The binder covers a largely helical patch on the UPF0235 protein C0608_04905, from a Deltaproteobacteria bacterium, where hydrophobic side chains lie among charged ones. It is a 126-residue nanobody, numbered sequentially along its chain rather than by an antibody scheme. The structures and binding changes described here are a computational model's predictions, not experimental observations.

Target: MPALPPWLTSSPDGLLLSIWAKPRASRTKLAGERDGALAVALAAPPVDGEANAELVKFFSKLLGTPKKNISVAKGATGRSKTLLISGVSEEEALKILTAY

Starting nanobody: QVQLVESGGGSVQAGGSLRLSCAASGNIDSINSVGWFRQAPGKEREGVAALHWPLEKTYYADSVKGRFTVSLDNAKNTVYLQMNSLKPEDTALYYCAAVNNGKLDYLLKPEMYKYWGQGTQVTVSA

Structure prediction before any mutation:
């Protein structure tokens, strides 16, 4: 198996994805890496509830897993966030998250 | 429930161009991949082009690379297939298809897809 990037970790409860969120974008998209986290431009105001909802919606559609399978495990406030994601394999998630 | 409506098919002479449209409606927030497929008489349905919506990444069968381009109009929830330099062997019924969990290595496989349009005929004369 290829080595996982620093922003993706397996756990017993699912995949842990470290995110650096950049609000006020015109469109939500993957935006590279920052300080070992996956950078994400967000089409949301810098309001934590709205930013978190946009992240869940985006990764649900991106990875093809229902929103209920995605939660903000850490960093509900602030730009550094950790998502817990289930319902998608580590291999497929890595393919998608590195294909941009 | 997702509905797909193709349009833009027709007849054209070899070397000509056509633009197909696939308008998506219904629960479109749930889909993440769209593919174009075609089936000629006596042949199996085959993948032509595909788009992973959130990545905005495109994929093409070798037989159409450089001639066909798939694109997305997010505002209209419409996927296009621009077909240039058409050949008689491009004659087929063309289908639009969509799925909520497209796997990147399989986007040109018809088995990946859940929702299908009715098809639009493309005929290319020698």
């Amino acid at each position: 198996m290829p080595a996982l990037p620093p922003w993706l970790t397996s756990s017993p409860d699912g995949l842990l994805l470290s995110i650096w969120a950049k609000p006020r974008a015109s469109r939500t998209k993957l935006a590279g890496e920052r300080d070992g986290a996956l950078a994400v431009a967000l089409a949301a105001p810098p309001v934590d509830g709205e930013a978190n909802a946009e992240l869940v919606k985006f990764f649900s559609k991106l990875l093809g897993t229902p929103k209920k399978n995605i939660s903000v495990a850490k960093g509900a406030t602030g730009r550094s966030k950790t998502l817990l994601i289930s319902g998608v394999s580590e291999e497929e998630a890595l393919k998608i998250l590195t294909a941009y | 429930q997702v509905q797909l409506v193709e349009s833009g098919g027709g007849s054209v002479q070899a070397g000509g161009s056509l633009r197909l449209s696939c308008a998506a409606s219904g629960n479109i927030d749930s889909i993440n991949s769209v593919g174009w497929f075609r089936q000629a008489p006596g042949k199996e349905r085959e993948g032509v082009a595909a788009l992973h919506w959130p990545l905005e990444k495109t994929y093409y069968a070798d037989s159409v690379k450089g001639r066909f381009t798939v694109s997305l109009d997010n505002a209209k929830n419409t996927v296009y297939l621009q077909m240039n330099s058409l050949k008689p062997e491009d004659t087929a019924l063309y289908y639009c298809a969509a799925v909520n969990n497209g796997k990147l290595d399989y986007l040109l496989k018809p088995e990946m897809y859940k929702y299908w349009g009715q098809g639009t005929q493309v005929t290319v004369s020698a």

One helical stretch of the target presents F58, K61 and L62, and another presents E92, K95 and I96, followed by a loop with A99 and Y100. The nanobody's CDR1 meets K61, CDR2 lies across L62, I96 and Y100, and CDR3 reaches G64, E92, K95 and I96. Every substitution is in the nanobody. Each mutant is built on and compared with the reference, the best design so far.

## N100T

The N100T mutant is predicted to bring neither gain nor loss. This CDR3 position only grazes target G64 with either side chain, so there is little interaction to change. The starting design remains the reference.

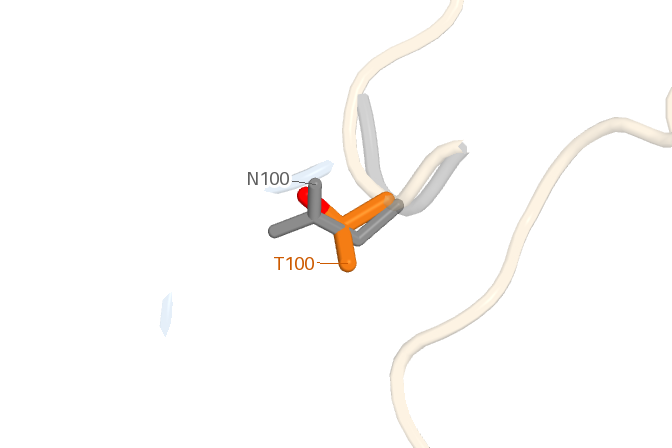
N100T, with no target residue near enough to draw; close-ups show the old side chain in gray, the new in orange and target residues in blue. Here and below, any dashes link polar atoms that lie close in one sampled model; some don't hold up in repeat predictions, and the text doesn't count them.

## L55Q

The predicted effect of L55Q on binding is a reduction. In CDR2, L55 packs against target L62, I96 and Y100. Glutamine keeps Y100 but trades the others for target K29, L30 and F58, hydrogen bonding to the L30 backbone. Nanobody H52, W53 and P54 also gain contacts, yet apparently none of this replaces a leucine buried among hydrophobic neighbors. We keep L55.

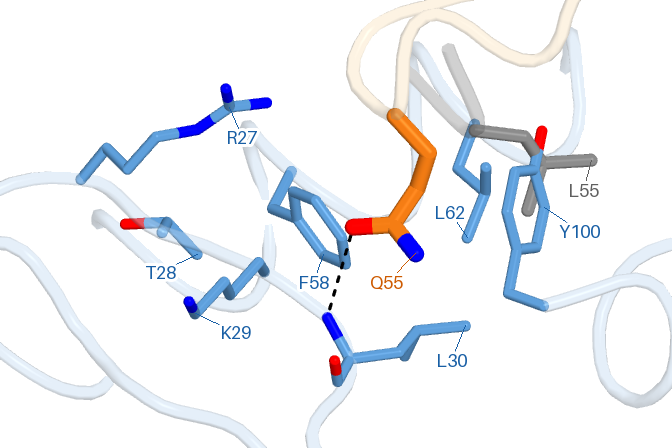
L55Q with target R27, T28, K29, L30, F58, L62 and Y100.

## D105Y

The computed outcome of D105Y is a large loss of binding. D105 in CDR3 forms a salt bridge with target K95, which neutral tyrosine cannot reproduce. The mutant has no reliable pose and is set aside.

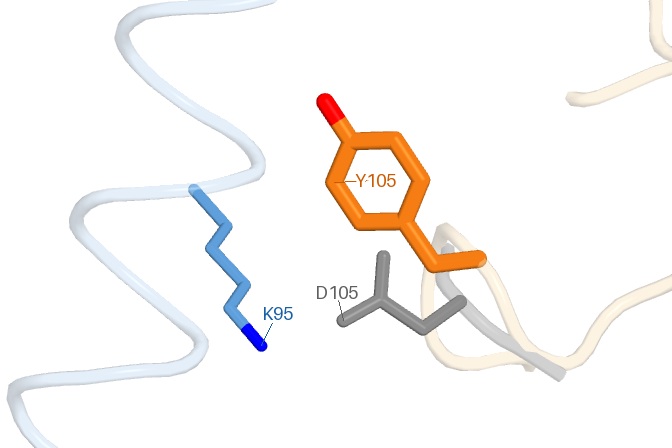
D105Y laid onto the earlier design's pose, with target K95.

## P54T

For P54T, the prediction is essentially unchanged affinity. The CDR2 proline rests on target K61 and L62, whereas threonine rests on F58 and L62. Nanobody H52 gains a hydrogen bond to the L62 backbone, while I31 loses its backbone bond to K61. These changes seem to cancel, and the reference stands.

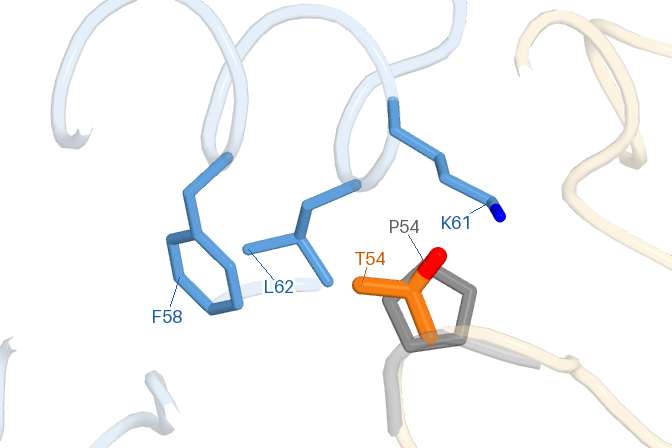
P54T with target F58, K61 and L62.

## K57F

From what the model says, K57F likely diminishes binding sharply. This CDR2 lysine hydrogen bonds to the backbone of target A99, and with phenylalanine the nanobody cannot be placed confidently. A rigid ring may fit poorly here, so the lost bond need not be the cause. The substitution is dropped.

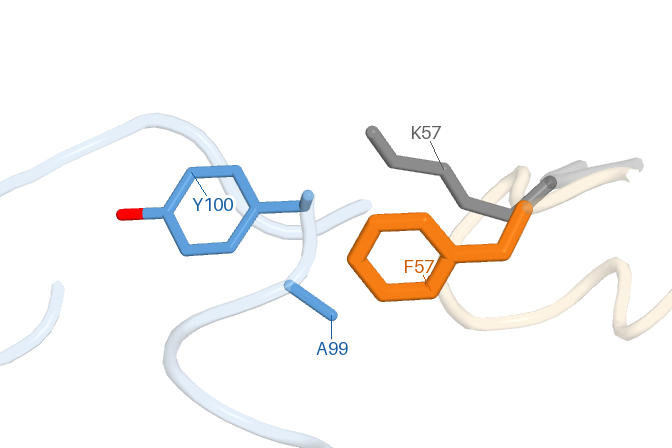
K57F laid onto the earlier design's pose, with target A99 and Y100.

## D29Y/N32R/P54W

For D29Y/N32R/P54W, we'd expect much weaker binding than the reference's. All three positions face target K61: D29 brushes it, N32 packs on it and hydrogen bonds to its backbone, and P54 lies against it and L62. Each replacement is bulkier, and arginine brings positive charge toward a lysine. No convincing pose emerges, and we discard the mutant without being able to apportion blame.

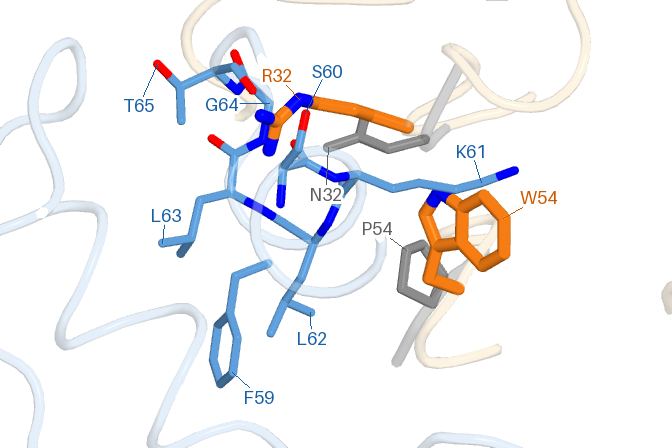
P54W and N32R laid onto the earlier design's pose, with target F59 through T65.

## D29Y

The D29Y mutant is predicted to bind far worse and is dropped. It too lacks a reliable pose, so this substitution alone could account for the preceding result. D29's marginal contact with target K61 hardly explains so large an effect, though its negative charge or its influence on CDR1's shape may matter.

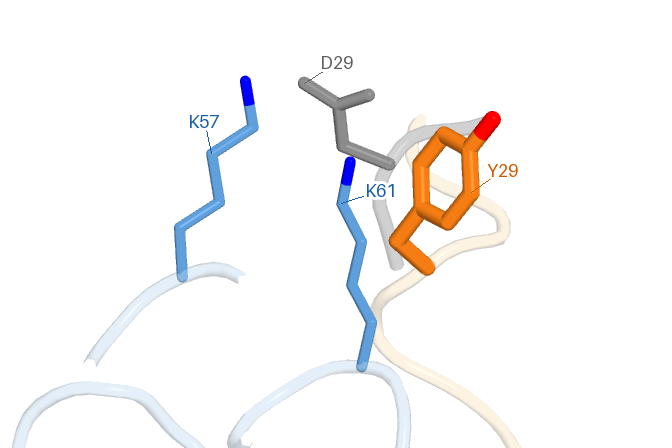
D29Y with target K57 and K61.

## L104D

The modelled effect of L104D is a large reduction in binding. L104 in CDR3 packs against target K95 and I96 and hydrogen bonds through its backbone to E92. Aspartate removes hydrophobic surface and brings a negative charge near that glutamate, plausibly why no dependable pose is found. Leucine stays.

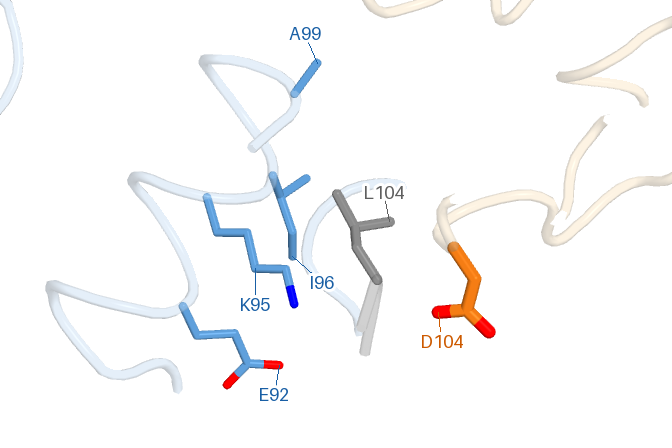
L104D with target E92, K95, I96 and A99.

## H52F

The predicted outcome of H52F is a gain in binding. The CDR2 histidine packs on target L62, while phenylalanine reaches both L62 and I96, and nanobody L55 adds contact with target A99. A nonpolar ring probably suits the space between these aliphatic side chains better than imidazole does. This mutant becomes the reference.

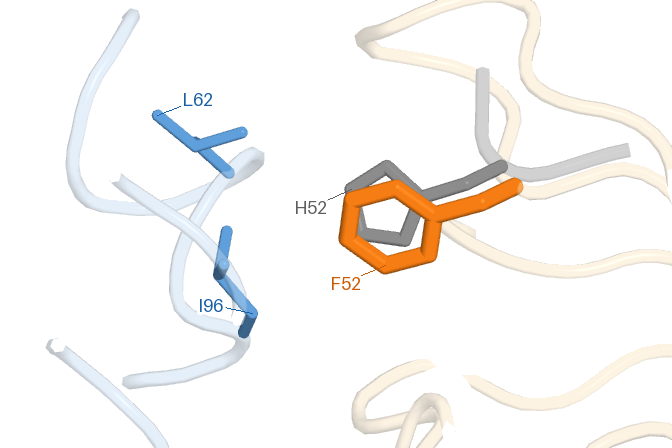
H52F with target L62 and I96.

## N100T with F52 present

For N100T on this background, the prediction is no real change in affinity. Threonine, like asparagine, only skims target G64. Nanobody K57 picks up packing against target A99 without evident benefit, and the reference is unchanged.

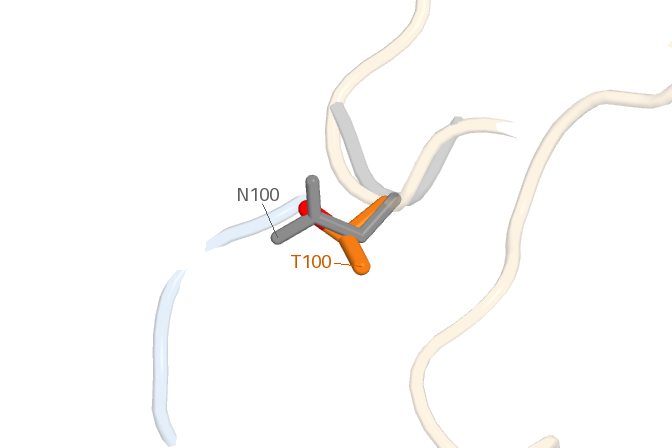
N100T, with no target residue close enough to be drawn.

## I28Y/E56Y/L104H

According to the model, I28Y/E56Y/L104H likely weakens binding greatly. I28 in CDR1 and E56 in CDR2 sit at the fringe, near target K61 and R27 respectively, while L104 engages E92 and I96. The mutant has no trustworthy pose and is rejected. Given L104D, losing the leucine is a reasonable suspect, but either tyrosine could contribute.

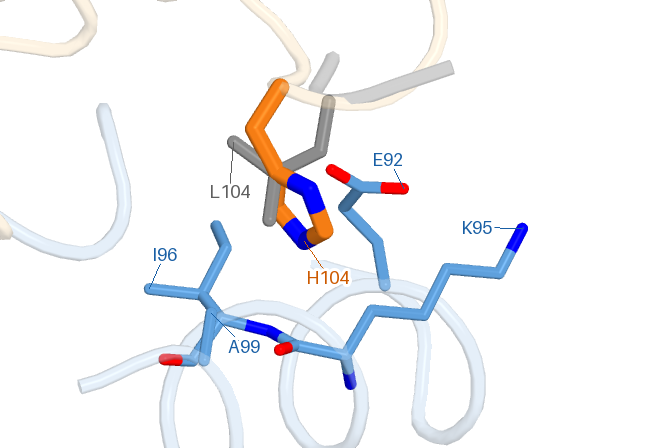
L104H laid onto the earlier design's pose, with target E92, K95, I96 and A99.

## F52H/P54V/N100T

For F52H/P54V/N100T, we'd expect binding on par with the reference's. Histidine gives up target I96 but hydrogen bonds to the L62 backbone, and nanobody L55 and K57 lose interactions with target A99. Valine adds F58 to proline's contacts with K61 and L62, while T100 stays peripheral. Valine's extra packing may offset the loss of phenylalanine, but the reference stands.

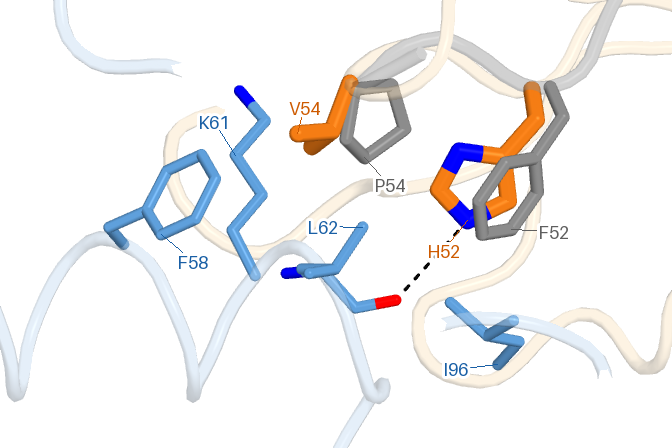
P54V and F52H with target F58, K61, L62 and I96.

## D105L

The D105L mutant is predicted to bind much worse and is discarded. The salt bridge to target K95 is again removed, and again there is no reliable pose. Aromatic and aliphatic replacements both fare badly, which points to the carboxylate as the important feature.

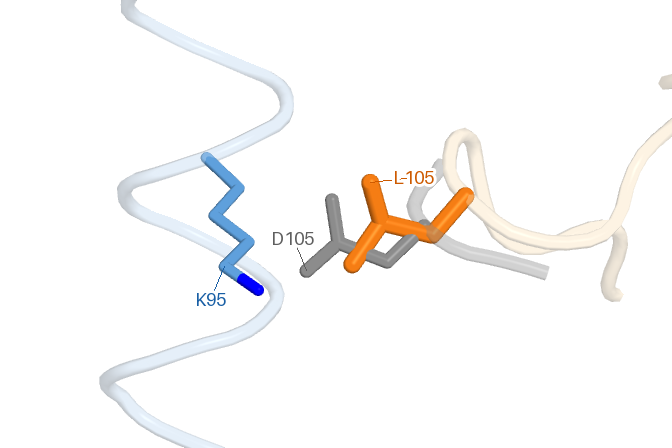
D105L with target K95.

## W53V/P54V/N100T

The computed effect of W53V/P54V/N100T on binding is an improvement. V54 again adds target F58 to K61 and L62, this time with F52 alongside. Nanobody D29 gains a backbone hydrogen bond to K61, although L55 loses target Y100. Positions 53 and 100 remain marginal, near K61 and G64 respectively.

N100T was neutral on this same reference, which suggests the valines are responsible, but we cannot separate their contributions. All three substitutions enter the new reference.

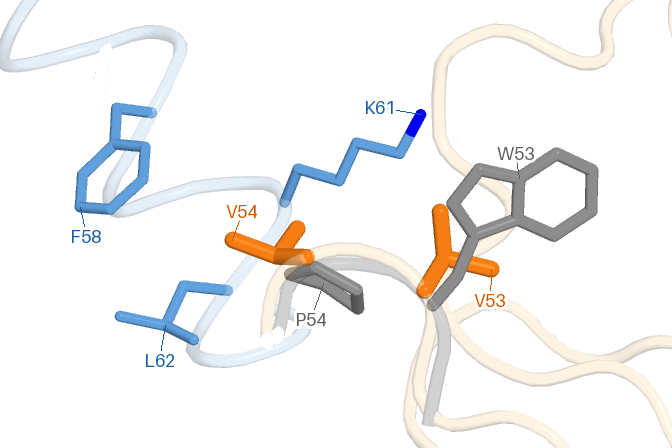
P54V and W53V with target F58, K61 and L62.

## K57L

The modelled outcome of K57L is a gain in binding. Lysine here packs on target A99, whereas leucine scarcely reaches it, and nanobody L55 shifts its contact from A99 back to target Y100. The benefit may therefore be indirect, with leucine letting CDR2 settle in a way that phenylalanine, on the starting design, did not. K57L is carried into the reference.

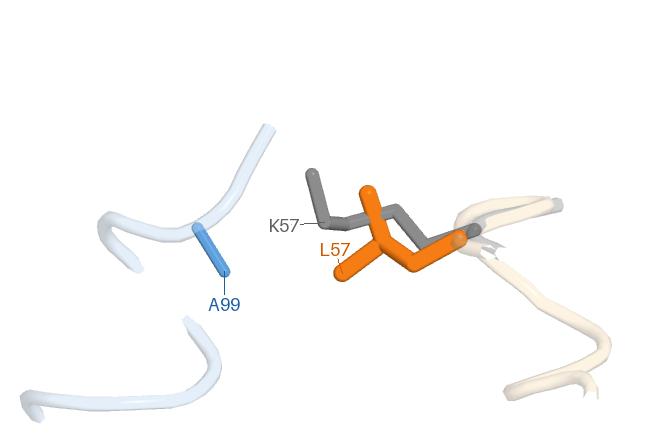
K57L with target A99.

## L57K/T100R/K103R

For L57K/T100R/K103R, the prediction is a large loss of affinity. The restored lysine hydrogen bonds to the backbone of target A99, and nanobody L55 swaps target Y100 for A99. R100 merely grazes G64, and R103 packs on E92 as lysine did. Undoing K57L probably costs something, and added positive charge may too, but these contacts do not explain the size of the loss. The reference stands.

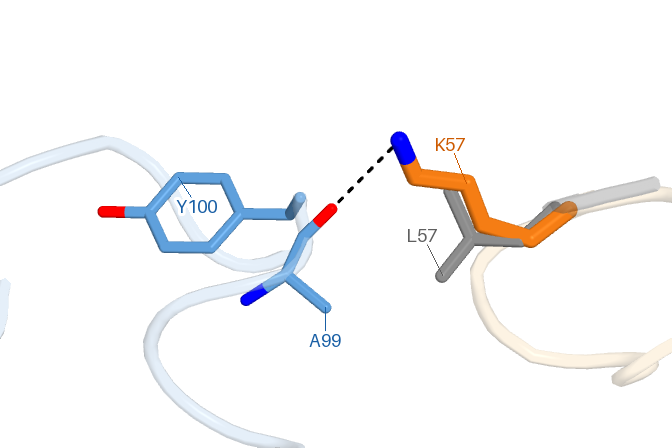
L57K with target A99 and Y100.

## D29E

From what the model says, D29E likely has no real effect on binding. Glutamate preserves both the negative charge and the backbone hydrogen bond to target K61. Set beside D29Y, this suggests the position accepts either acid more readily than a bulky neutral ring. We keep aspartate.

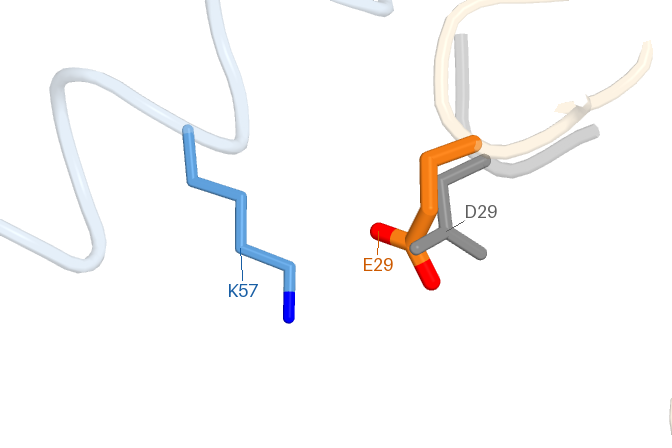
D29E with target K57.

## V54F

For V54F, we'd expect binding far weaker than the reference's. Phenylalanine retains target K61 and L62 but loses F58. Elsewhere, nanobody D29 loses its bond to K61, N32 its packing on K61, and L55 its contact with target Y100. A site that accepts proline, threonine and valine seems too tight for this ring, which disturbs both CDR1 and CDR2. Valine stays.

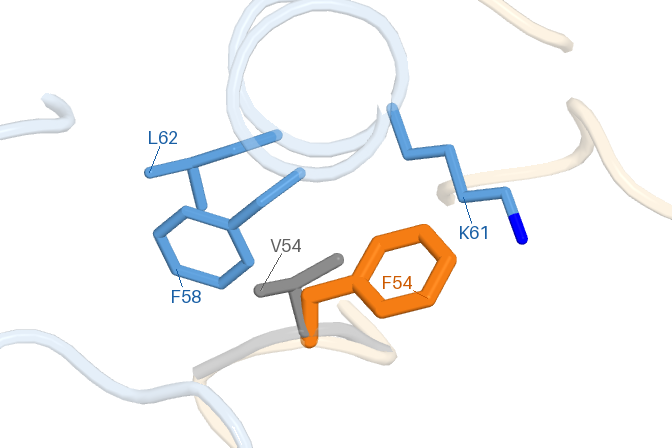
V54F with target F58, K61 and L62.

## F52S/L55Y/G102L

The F52S/L55Y/G102L mutant is predicted to bind far worse and is dropped. Serine removes the ring that packs on target L62 and I96, tyrosine enlarges the residue against L62, I96 and Y100, and leucine replaces a flexible CDR3 glycine near E92. Any of these could explain the absence of a credible pose.

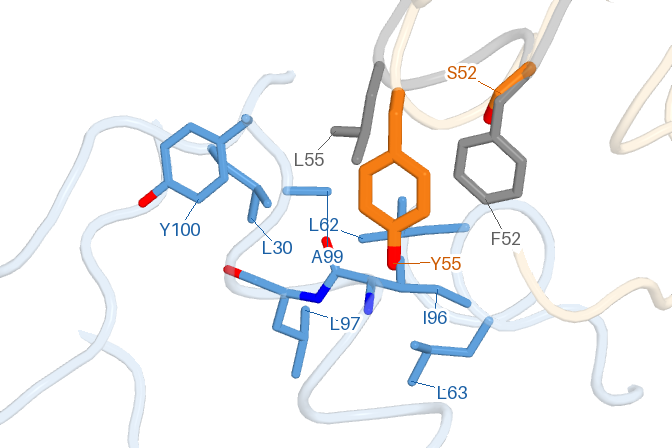
L55Y and F52S laid onto the earlier design's pose, with target L30, L62, L63, I96, L97, A99 and Y100.

## What this surface asks of a binder

The best design carries H52F/W53V/P54V/K57L/N100T. It is predicted to bind far better than the starting nanobody, with a confidently modelled interface.

Final nanobody: QVQLVESGGGSVQAGGSLRLSCAASGNIDSINSVGWFRQAPGKEREGVAALFVVLELTYYADSVKGRFTVSLDNAKNTVYLQMNSLKPEDTALYYCAAVTNGKLDYLLKPEMYKYWGQGTQVTVSA

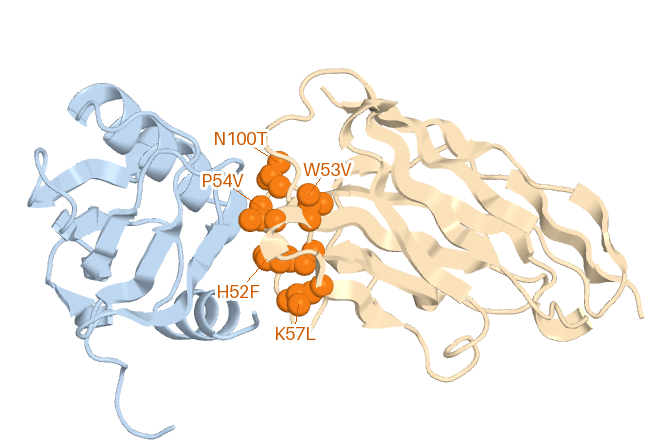
The whole final complex, with the target pale blue, the nanobody pale orange and side chains that differ from the start as orange spheres.

The predictions favor a well-fitted hydrophobic center over target F58, L62, I96 and Y100. On the nanobody, that means phenylalanine at 52, a compact residue such as valine at 54, and leucine at 55 and 104. Leucine is also preferred at 57, despite making little direct contact.

Around that center, the predictions favor keeping nanobody D105 paired with target K95 and an acidic residue at nanobody position 29, near target K61. In the final model, nanobody N32 also hydrogen bonds to the K61 backbone, E56 forms a salt bridge with target R27, and N101 and K103 pack on target G64 and E92, though none of these four was tested alone. Nanobody position 100 takes asparagine or threonine equally well.

The predictions argue against removing the charge at 105, putting polar side chains at 55 or 104, and placing aromatic rings at 29, 54 or 57. On this surface, a ring is favored at 52, where it can reach both L62 and I96, and an extra hydrogen bond does not appear to make up for lost hydrophobic packing at 55.